Nanobody substitutions at the surface of a DsrE family protein

The target is a DsrE family protein from Desulfovibrio, and the sequence used here may represent a single domain of it.

Target sequence: MQPDTERQPEKLCIIWSSRDPEVARNLVFMYGGNALPKGWWKEVTLVVWGPSQQMLAFDAATRKELSLLQERGVHIIACRACAERYNLTAVLEEMGLEVDYVGAFFTSVLKSPEWSSVTF

The binder is a nanobody (VHH) of 118 residues. Both chains are numbered sequentially, without an antibody numbering scheme.

Starting nanobody sequence: QVQLQESGGGLVQAGGSLRLSCAASGYTNNIYEMGWYRQAPGKEREFVAAIKRLGSAKYADSVKGRFTISRDNAKNTVYLQMNSLKPEDTAVYYCAARLNGRTSEYYWGQGTQVTVSS

The site spans helical residues of the target (including L66, S67, Q70, E71 and F105), strand residues (including H75, I76 and I77) and loop residues (including G73, G96, L97 and E98). All structures here are models, and every statement about binding is a prediction drawn from scoring a modeled interface.

At the start, the nanobody's CDR1 places Y27, N29 and Y32 against the target's E71, G73 and E98, respectively. In CDR2, K52 hydrogen-bonds to the target's V99 backbone, R53 rests on H75, L54 on I77 and F105, and S56 bonds to D100. In CDR3, G101 shares a backbone hydrogen bond with the target's G96. Each variant below makes substitutions in the running best nanobody, initially this design, and is compared with it.

1. With N30→T + K52→Y, predicted affinity decreases. Before the change, N30 in CDR1 only grazes the target's Q70, while K52 in CDR2 bonds to the V99 backbone and lies near the like charge of R80. Tyrosine removes that charge but brings a bulky ring. The variant cannot be placed reliably on the target, so neither substitution can be singled out.

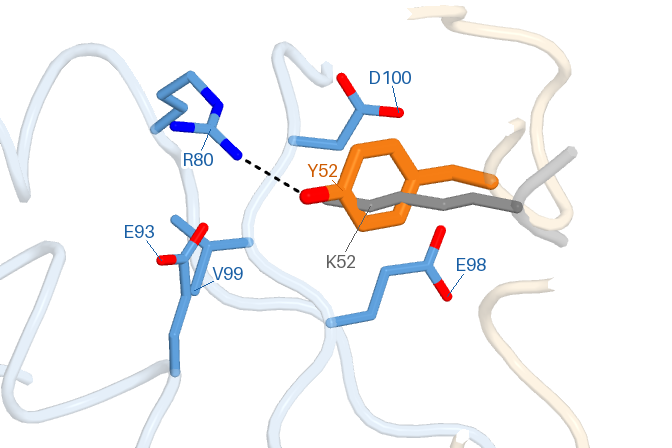
K52→Y near the target's R80, E98 and V99, with the old side chain gray, the new one orange and target residues blue. Throughout, dashed lines are the polar contacts of just the one model drawn; a bond that most other predictions lack is treated as absent in the text.

2. N30→I + G101→F is inferior by the score. Both substitutions add hydrophobic bulk, one beside the target's Q70 and the other where CDR3 meets the G96 backbone. No dependable binding geometry emerges to show which is poorly accommodated, and the starting design remains the running best.

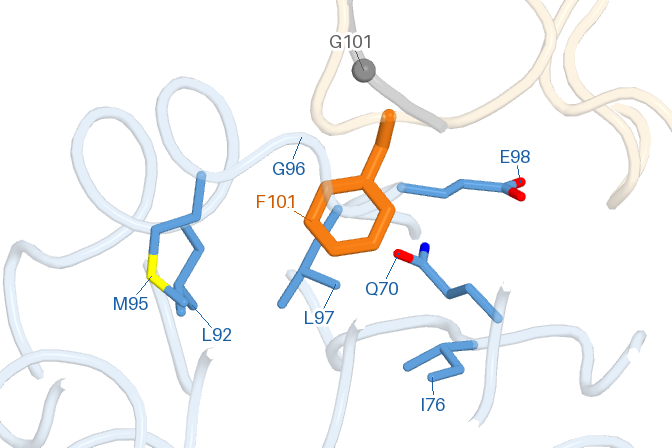
G101→F laid onto the earlier design's pose, near the target's Q70, G96 and L97.

3. Y27→N + R53→W gives a predicted gain. N27 in CDR1 gives up the tyrosine's bond to the target's E71 backbone and finds no lasting partner. In CDR2, where arginine rested only on H75, W53 covers T45, H75, I77 and F105, and its backbone bonds to E98. A broad indole ring plausibly suits this largely nonpolar patch, although the substitutions are not separated here. The pose also shifts: N30 now lies against the target's G73 and bonds to H75, the L54 backbone bonds to E98, and K52 leaves R80 and V99. Both substitutions enter the running best.

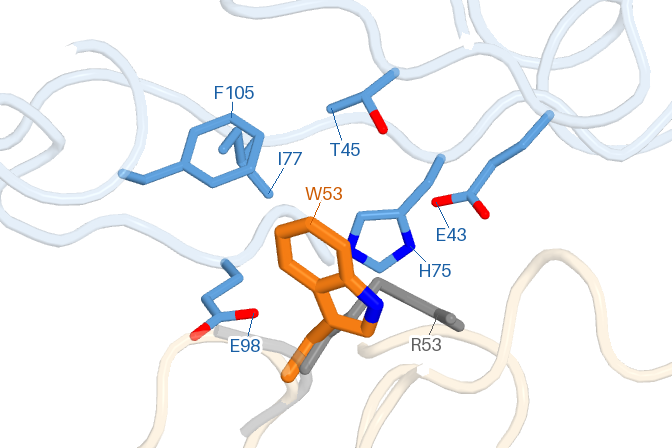
R53→W among the target's T45, H75, I77, E98 and F105.

4. Predicted affinity is lower with R102→L. This CDR3 arginine hydrogen-bonds to the target's S67, Q70 and M95 backbone while lying against M95 and G96. Leucine keeps only the M95 contact. N30 also loses its bond to the target's H75, though it settles against Q70. The likely cost is the polar bonding that a hydrocarbon side chain cannot supply.

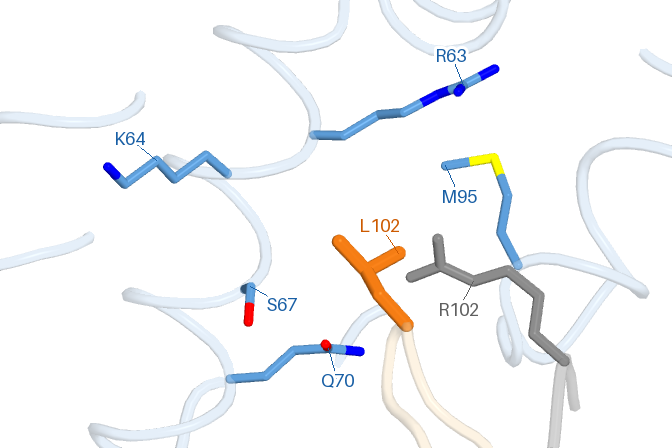
R102→L near the target's S67, Q70 and M95, with the old binder laid onto the new pose.

5. Y32→W + G101→Q brings a predicted loss. W32 extends the tyrosine's contact with the target's E98 to H75 and I77. Q101, replacing a glycine that only brushes G96, reaches Q70, H75 and I76 and bonds to the I76 and G96 backbones. However, the pose shifts. The nanobody's W53 leaves I77 and gains W115, N29 and N30 leave G73, and the G55 and S56 backbones bond to E98. The new contacts may not compensate for those displaced.

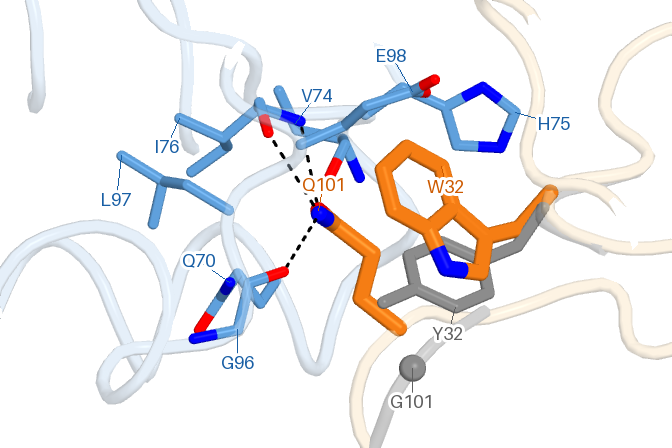
G101→Q and Y32→W near the target's Q70, H75, I76, G96 and E98, with the old binder laid onto the new pose.

6. L54→P sharply decreases predicted affinity. L54 in CDR2 nestles against the target's I77, E98 and F105 and bonds to E98 through its backbone. Proline has less reach, lacks an amide hydrogen and restricts the loop. Any of these could matter, but the modeled complex is too uncertain to distinguish them.

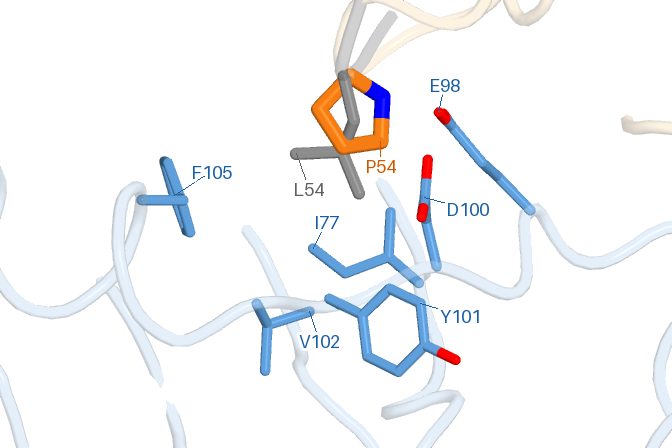
L54→P laid onto the earlier design's pose, near the target's I77, E98 and F105.

7. N30→D + L54→I is far inferior by the score, with no trustworthy placement. Aspartate cannot donate a hydrogen bond as asparagine can, which may matter at the target's H75. Isoleucine preserves hydrophobicity beside I77 and F105 but branches closer to the backbone. Even two conservative-looking substitutions can be costly together.

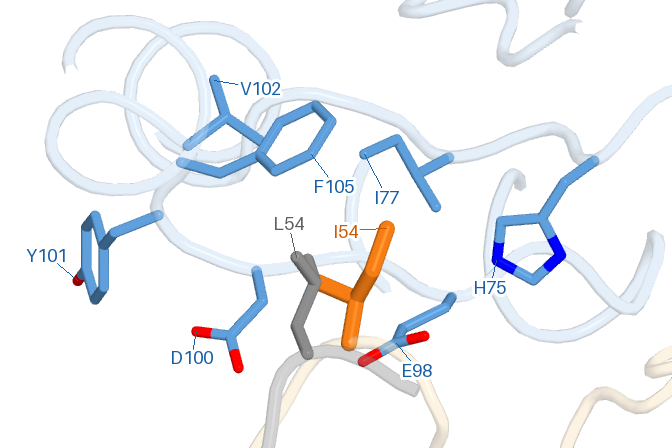
L54→I laid onto the earlier design's pose, near the target's I77, E98 and F105.

8. A large predicted loss follows N30→V + L54→D. Valine has no polar group to continue the bond to the target's H75. Aspartate would bring a negative charge to the nonpolar I77 and F105, next to the acidic E98. Both are plausible liabilities, but the variant yields no reliable pose in which to check them.

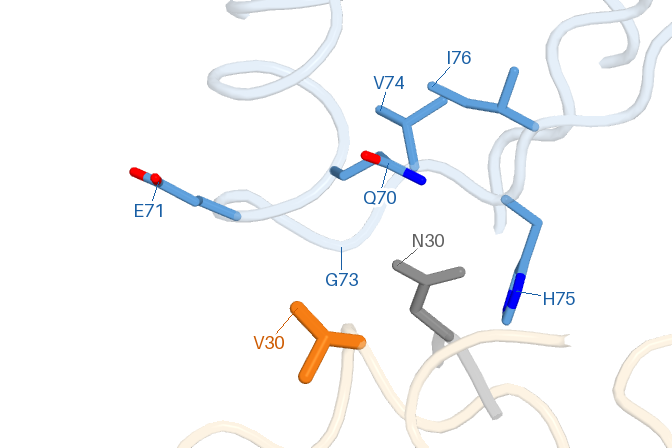
N30→V near the target's Q70, G73 and H75.

9. With R102→I, predicted affinity decreases. Isoleucine makes only glancing contact with the target's M95 and G96, and the arginine's bonds to S67, Q70 and M95 disappear. N30 again loses its bond to H75. As with leucine, a nonpolar side chain seems a poor replacement at this polar edge of the helix.

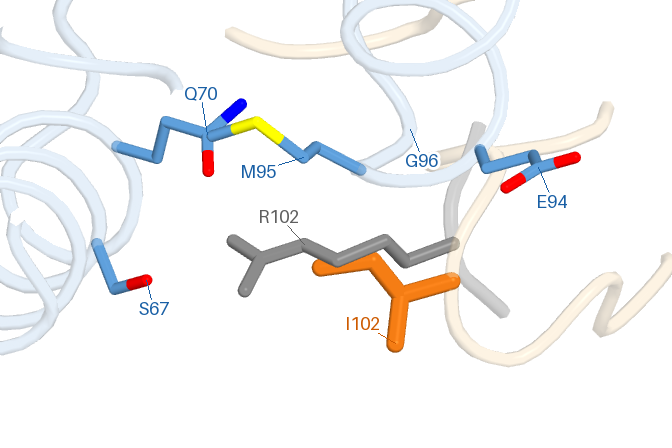
R102→I near the target's S67, Q70, M95 and G96.

10. N30→R leaves predicted affinity essentially unchanged. R30 keeps the contact with the target's G73, lies against Q70 and trades the H75 bond for one to the Q70 backbone. In CDR3, N100 gains contact with the target's Q70 and a bond to the I76 backbone, and T103 meets G96. Meanwhile R102 loses its Q70 bond and its contacts with M95 and G96. These exchanges appear to cancel, and the running best retains N30.

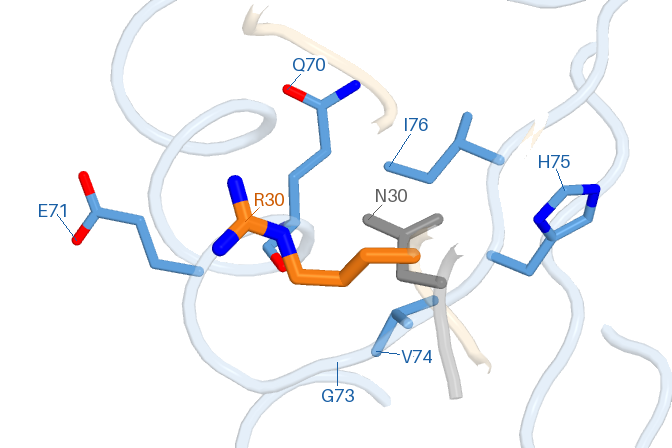
N30→R near the target's Q70, G73 and H75.

11. N29→S + K52→R is inferior by the score. N29 in CDR1 sits against the target's G73, whereas the shorter serine just skims G73 and H75. R52 preserves the lysine's contact with E98 but comes near the positive R80. N30 also loses G73 and H75, and R102 loses G96. Looser CDR1 contact, charge repulsion or both could account for the result.

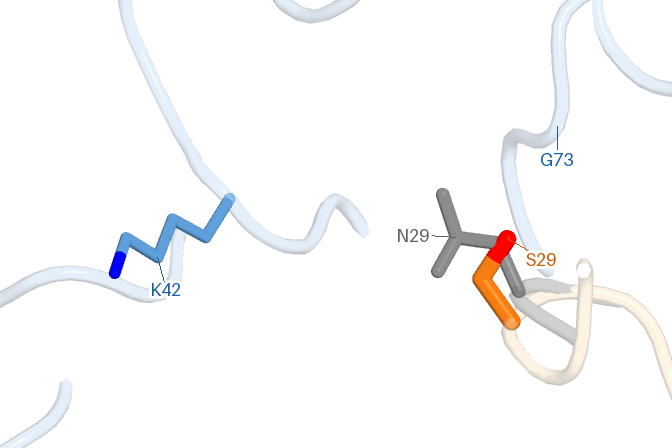
N29→S beside the target's K42 and G73.

12. Predicted affinity is much lower with N29→E, and the nanobody no longer has a well-defined position. A longer, charged side chain may fit poorly where asparagine lies close against the target's G73, though no modeled contacts confirm this. The nearby positive K42 of the target is apparently not enough to favor an acid.

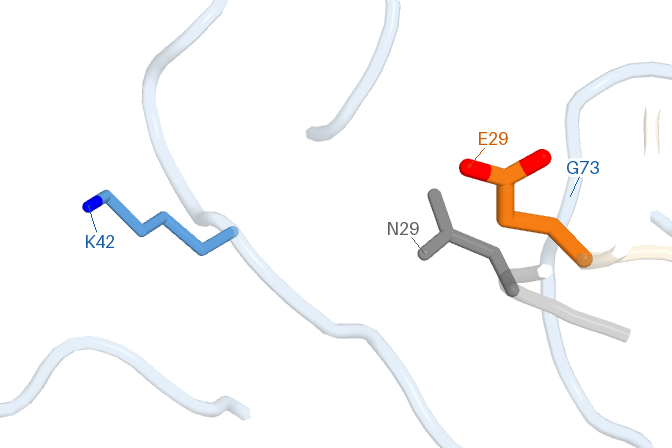
N29→E beside the target's K42 and G73.

13. W53→Y + R102→L produces a large predicted loss, without a credible pose. Tyrosine stays aromatic but offers less surface for the target's T45, H75, I77 and F105. Leucine at 102 is already unfavorable alone. The steeper decline here suggests that the smaller ring adds a cost, although it is never tested by itself.

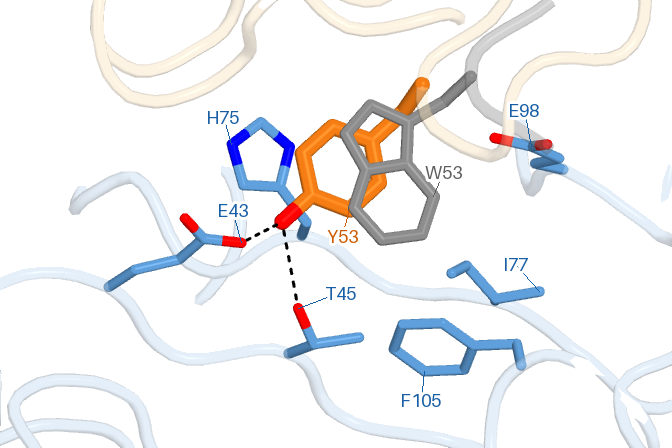
W53→Y near the target's T45, H75, I77 and F105.

14. K52→R + R102→H decreases predicted affinity. R52 again contacts the target's E98 while approaching R80. H102 is polar but shorter than arginine, and retains just a faint contact with G96, without the bonds to S67, Q70 and M95. Elsewhere, W53 gains a bond to the target's H75 and N100 meets Q70. Lost reach and charge repulsion may each outweigh these additions.

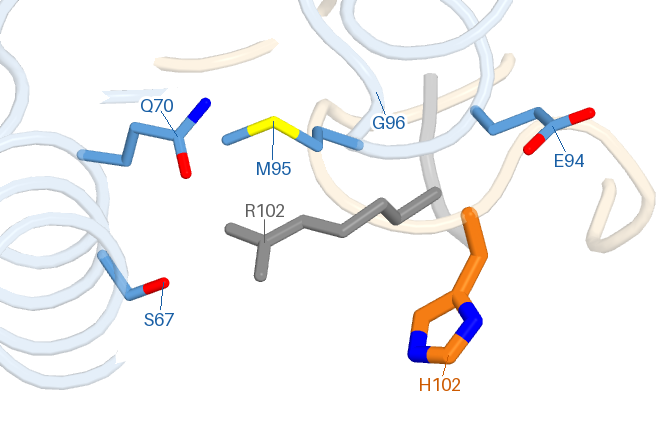
R102→H near the target's S67, Q70, M95 and G96.

15. Y32→L + G101→E is much inferior by the score. Leucine removes the aromatic ring lying against the target's E98. Glutamate introduces a charge beside G96, where burial without a positive partner would be expensive. With the complex poorly defined, their contributions remain unresolved.

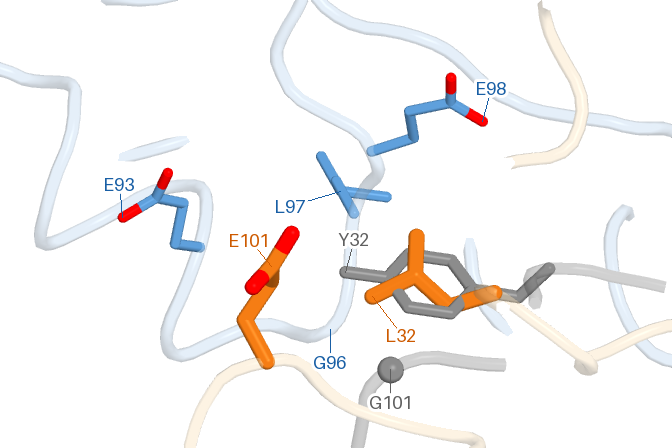
Y32→L and G101→E near the target's G96, L97 and E98.

16. K52→L + L54→I leads to a steep predicted loss and no reliable geometry. Leucine removes a positive charge from beside the target's E98, and isoleucine reshapes the contact with I77 and F105. Both variants containing I54 fare badly, which casts suspicion on it, but each carries a second substitution.

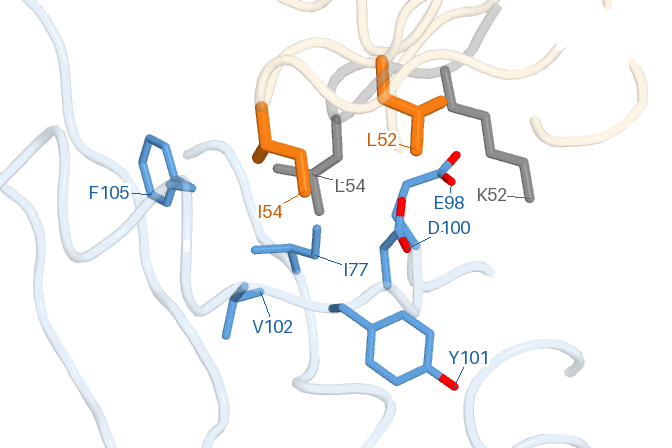
L54→I and K52→L near the target's I77, E98 and F105.

17. With G101→M, predicted affinity increases greatly. Where glycine only brushes the target's G96, methionine lies against L66, S67, Q70 and L97 and makes a backbone-to-backbone bond with G96. Its flexible, unbranched, nonpolar side chain appears to fill space between helix and loop. The rigid phenylalanine and the polar glutamine and glutamate may suit that space less well, though all came with other substitutions. The N29 backbone now bonds to the target's H75, and Y32 adds G96 and L97, while N30 loses its H75 bond and R102 leaves M95 and G96. M101 joins the running best.

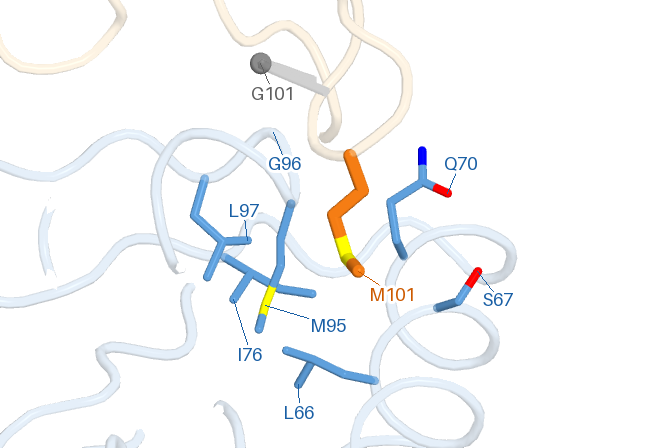
G101→M among the target's L66, S67, Q70, G96 and L97, with the old binder laid onto the new pose.

18. N30→Q + N100→Q is superior by the score. Each keeps an amide and lengthens it by one carbon. By this stage N30 lies against the target's Q70 and G73 and bonds to the Q70 backbone; Q30 gives up that packing but bonds to the backbones of both Q70 and E71. In CDR3, Q100 preserves the bonds from its own backbone to Q70 and from its side chain to the I76 backbone. It exchanges a bond to the G96 backbone for one to V74, and rests on Q70 instead of I76. The added reach may improve hydrogen-bond geometry. Both are carried forward, and the credit belongs to the pair.

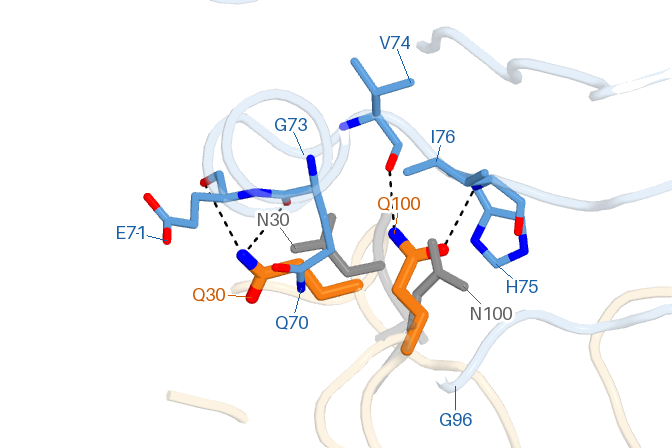
N100→Q and N30→Q near the target's Q70, E71, V74 and I76.

19. W53→R makes predicted affinity far lower. Arginine keeps the contact with the target's H75 but loses I77, F105 and the backbone bond to E98. Q100 also loses its bond to the V74 backbone. This reversal isolates position 53 and supports the inference that the broad ring matters. The running best keeps W53.

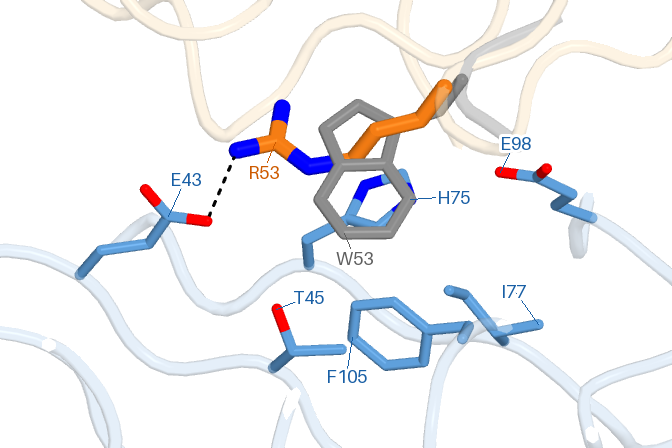
W53→R near the target's H75, I77, E98 and F105.

The best design overall is variant 18, which carries Y27→N + N30→Q + R53→W + N100→Q + G101→M. Its predicted affinity is far higher than that of the start, and its interface is modeled with confidence.

Final nanobody sequence: QVQLQESGGGLVQAGGSLRLSCAASGNTNQIYEMGWYRQAPGKEREFVAAIKWLGSAKYADSVKGRFTISRDNAKNTVYLQMNSLKPEDTAVYYCAARLQMRTSEYYWGQGTQVTVSS

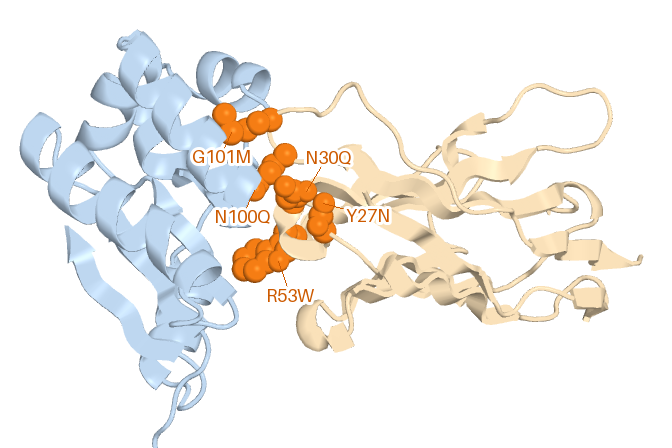
The whole final complex, with the target pale blue, the binder pale orange and side chains that differ from the start shown as orange spheres.

The predictions favor a binder that covers two largely nonpolar areas. The target's H75, I77 and F105 suit tryptophan at nanobody position 53, with leucine alongside at 54 and both backbones bonded to E98. The space bordered by the target's L66, S67, Q70 and L97 suits methionine at 101. Single substitutions give direct support for all three choices.

Around these anchors, the models favor neutral polar side chains that reach the target's backbone: glutamine at 30 for Q70 and E71, and glutamine at 100 for V74 and I76. The nanobody's N29 fits against G73, Y32 covers G96 through E98, K52 rests on E98, and T103 meets G96. Arginine at 102 is preferred to leucine or isoleucine in the designs tested before M101, although it is not among the main contacts of the final model.

The clearest things to avoid, by prediction, are arginine at 53, proline at 54 and glutamate at 29. Evidence from paired substitutions also advises caution with tyrosine at 53, isoleucine or aspartate at 54, a charge at 101, and arginine at 52 near the target's R80. Extra contacts are not favored in themselves, especially when they displace the ones that anchor the interface.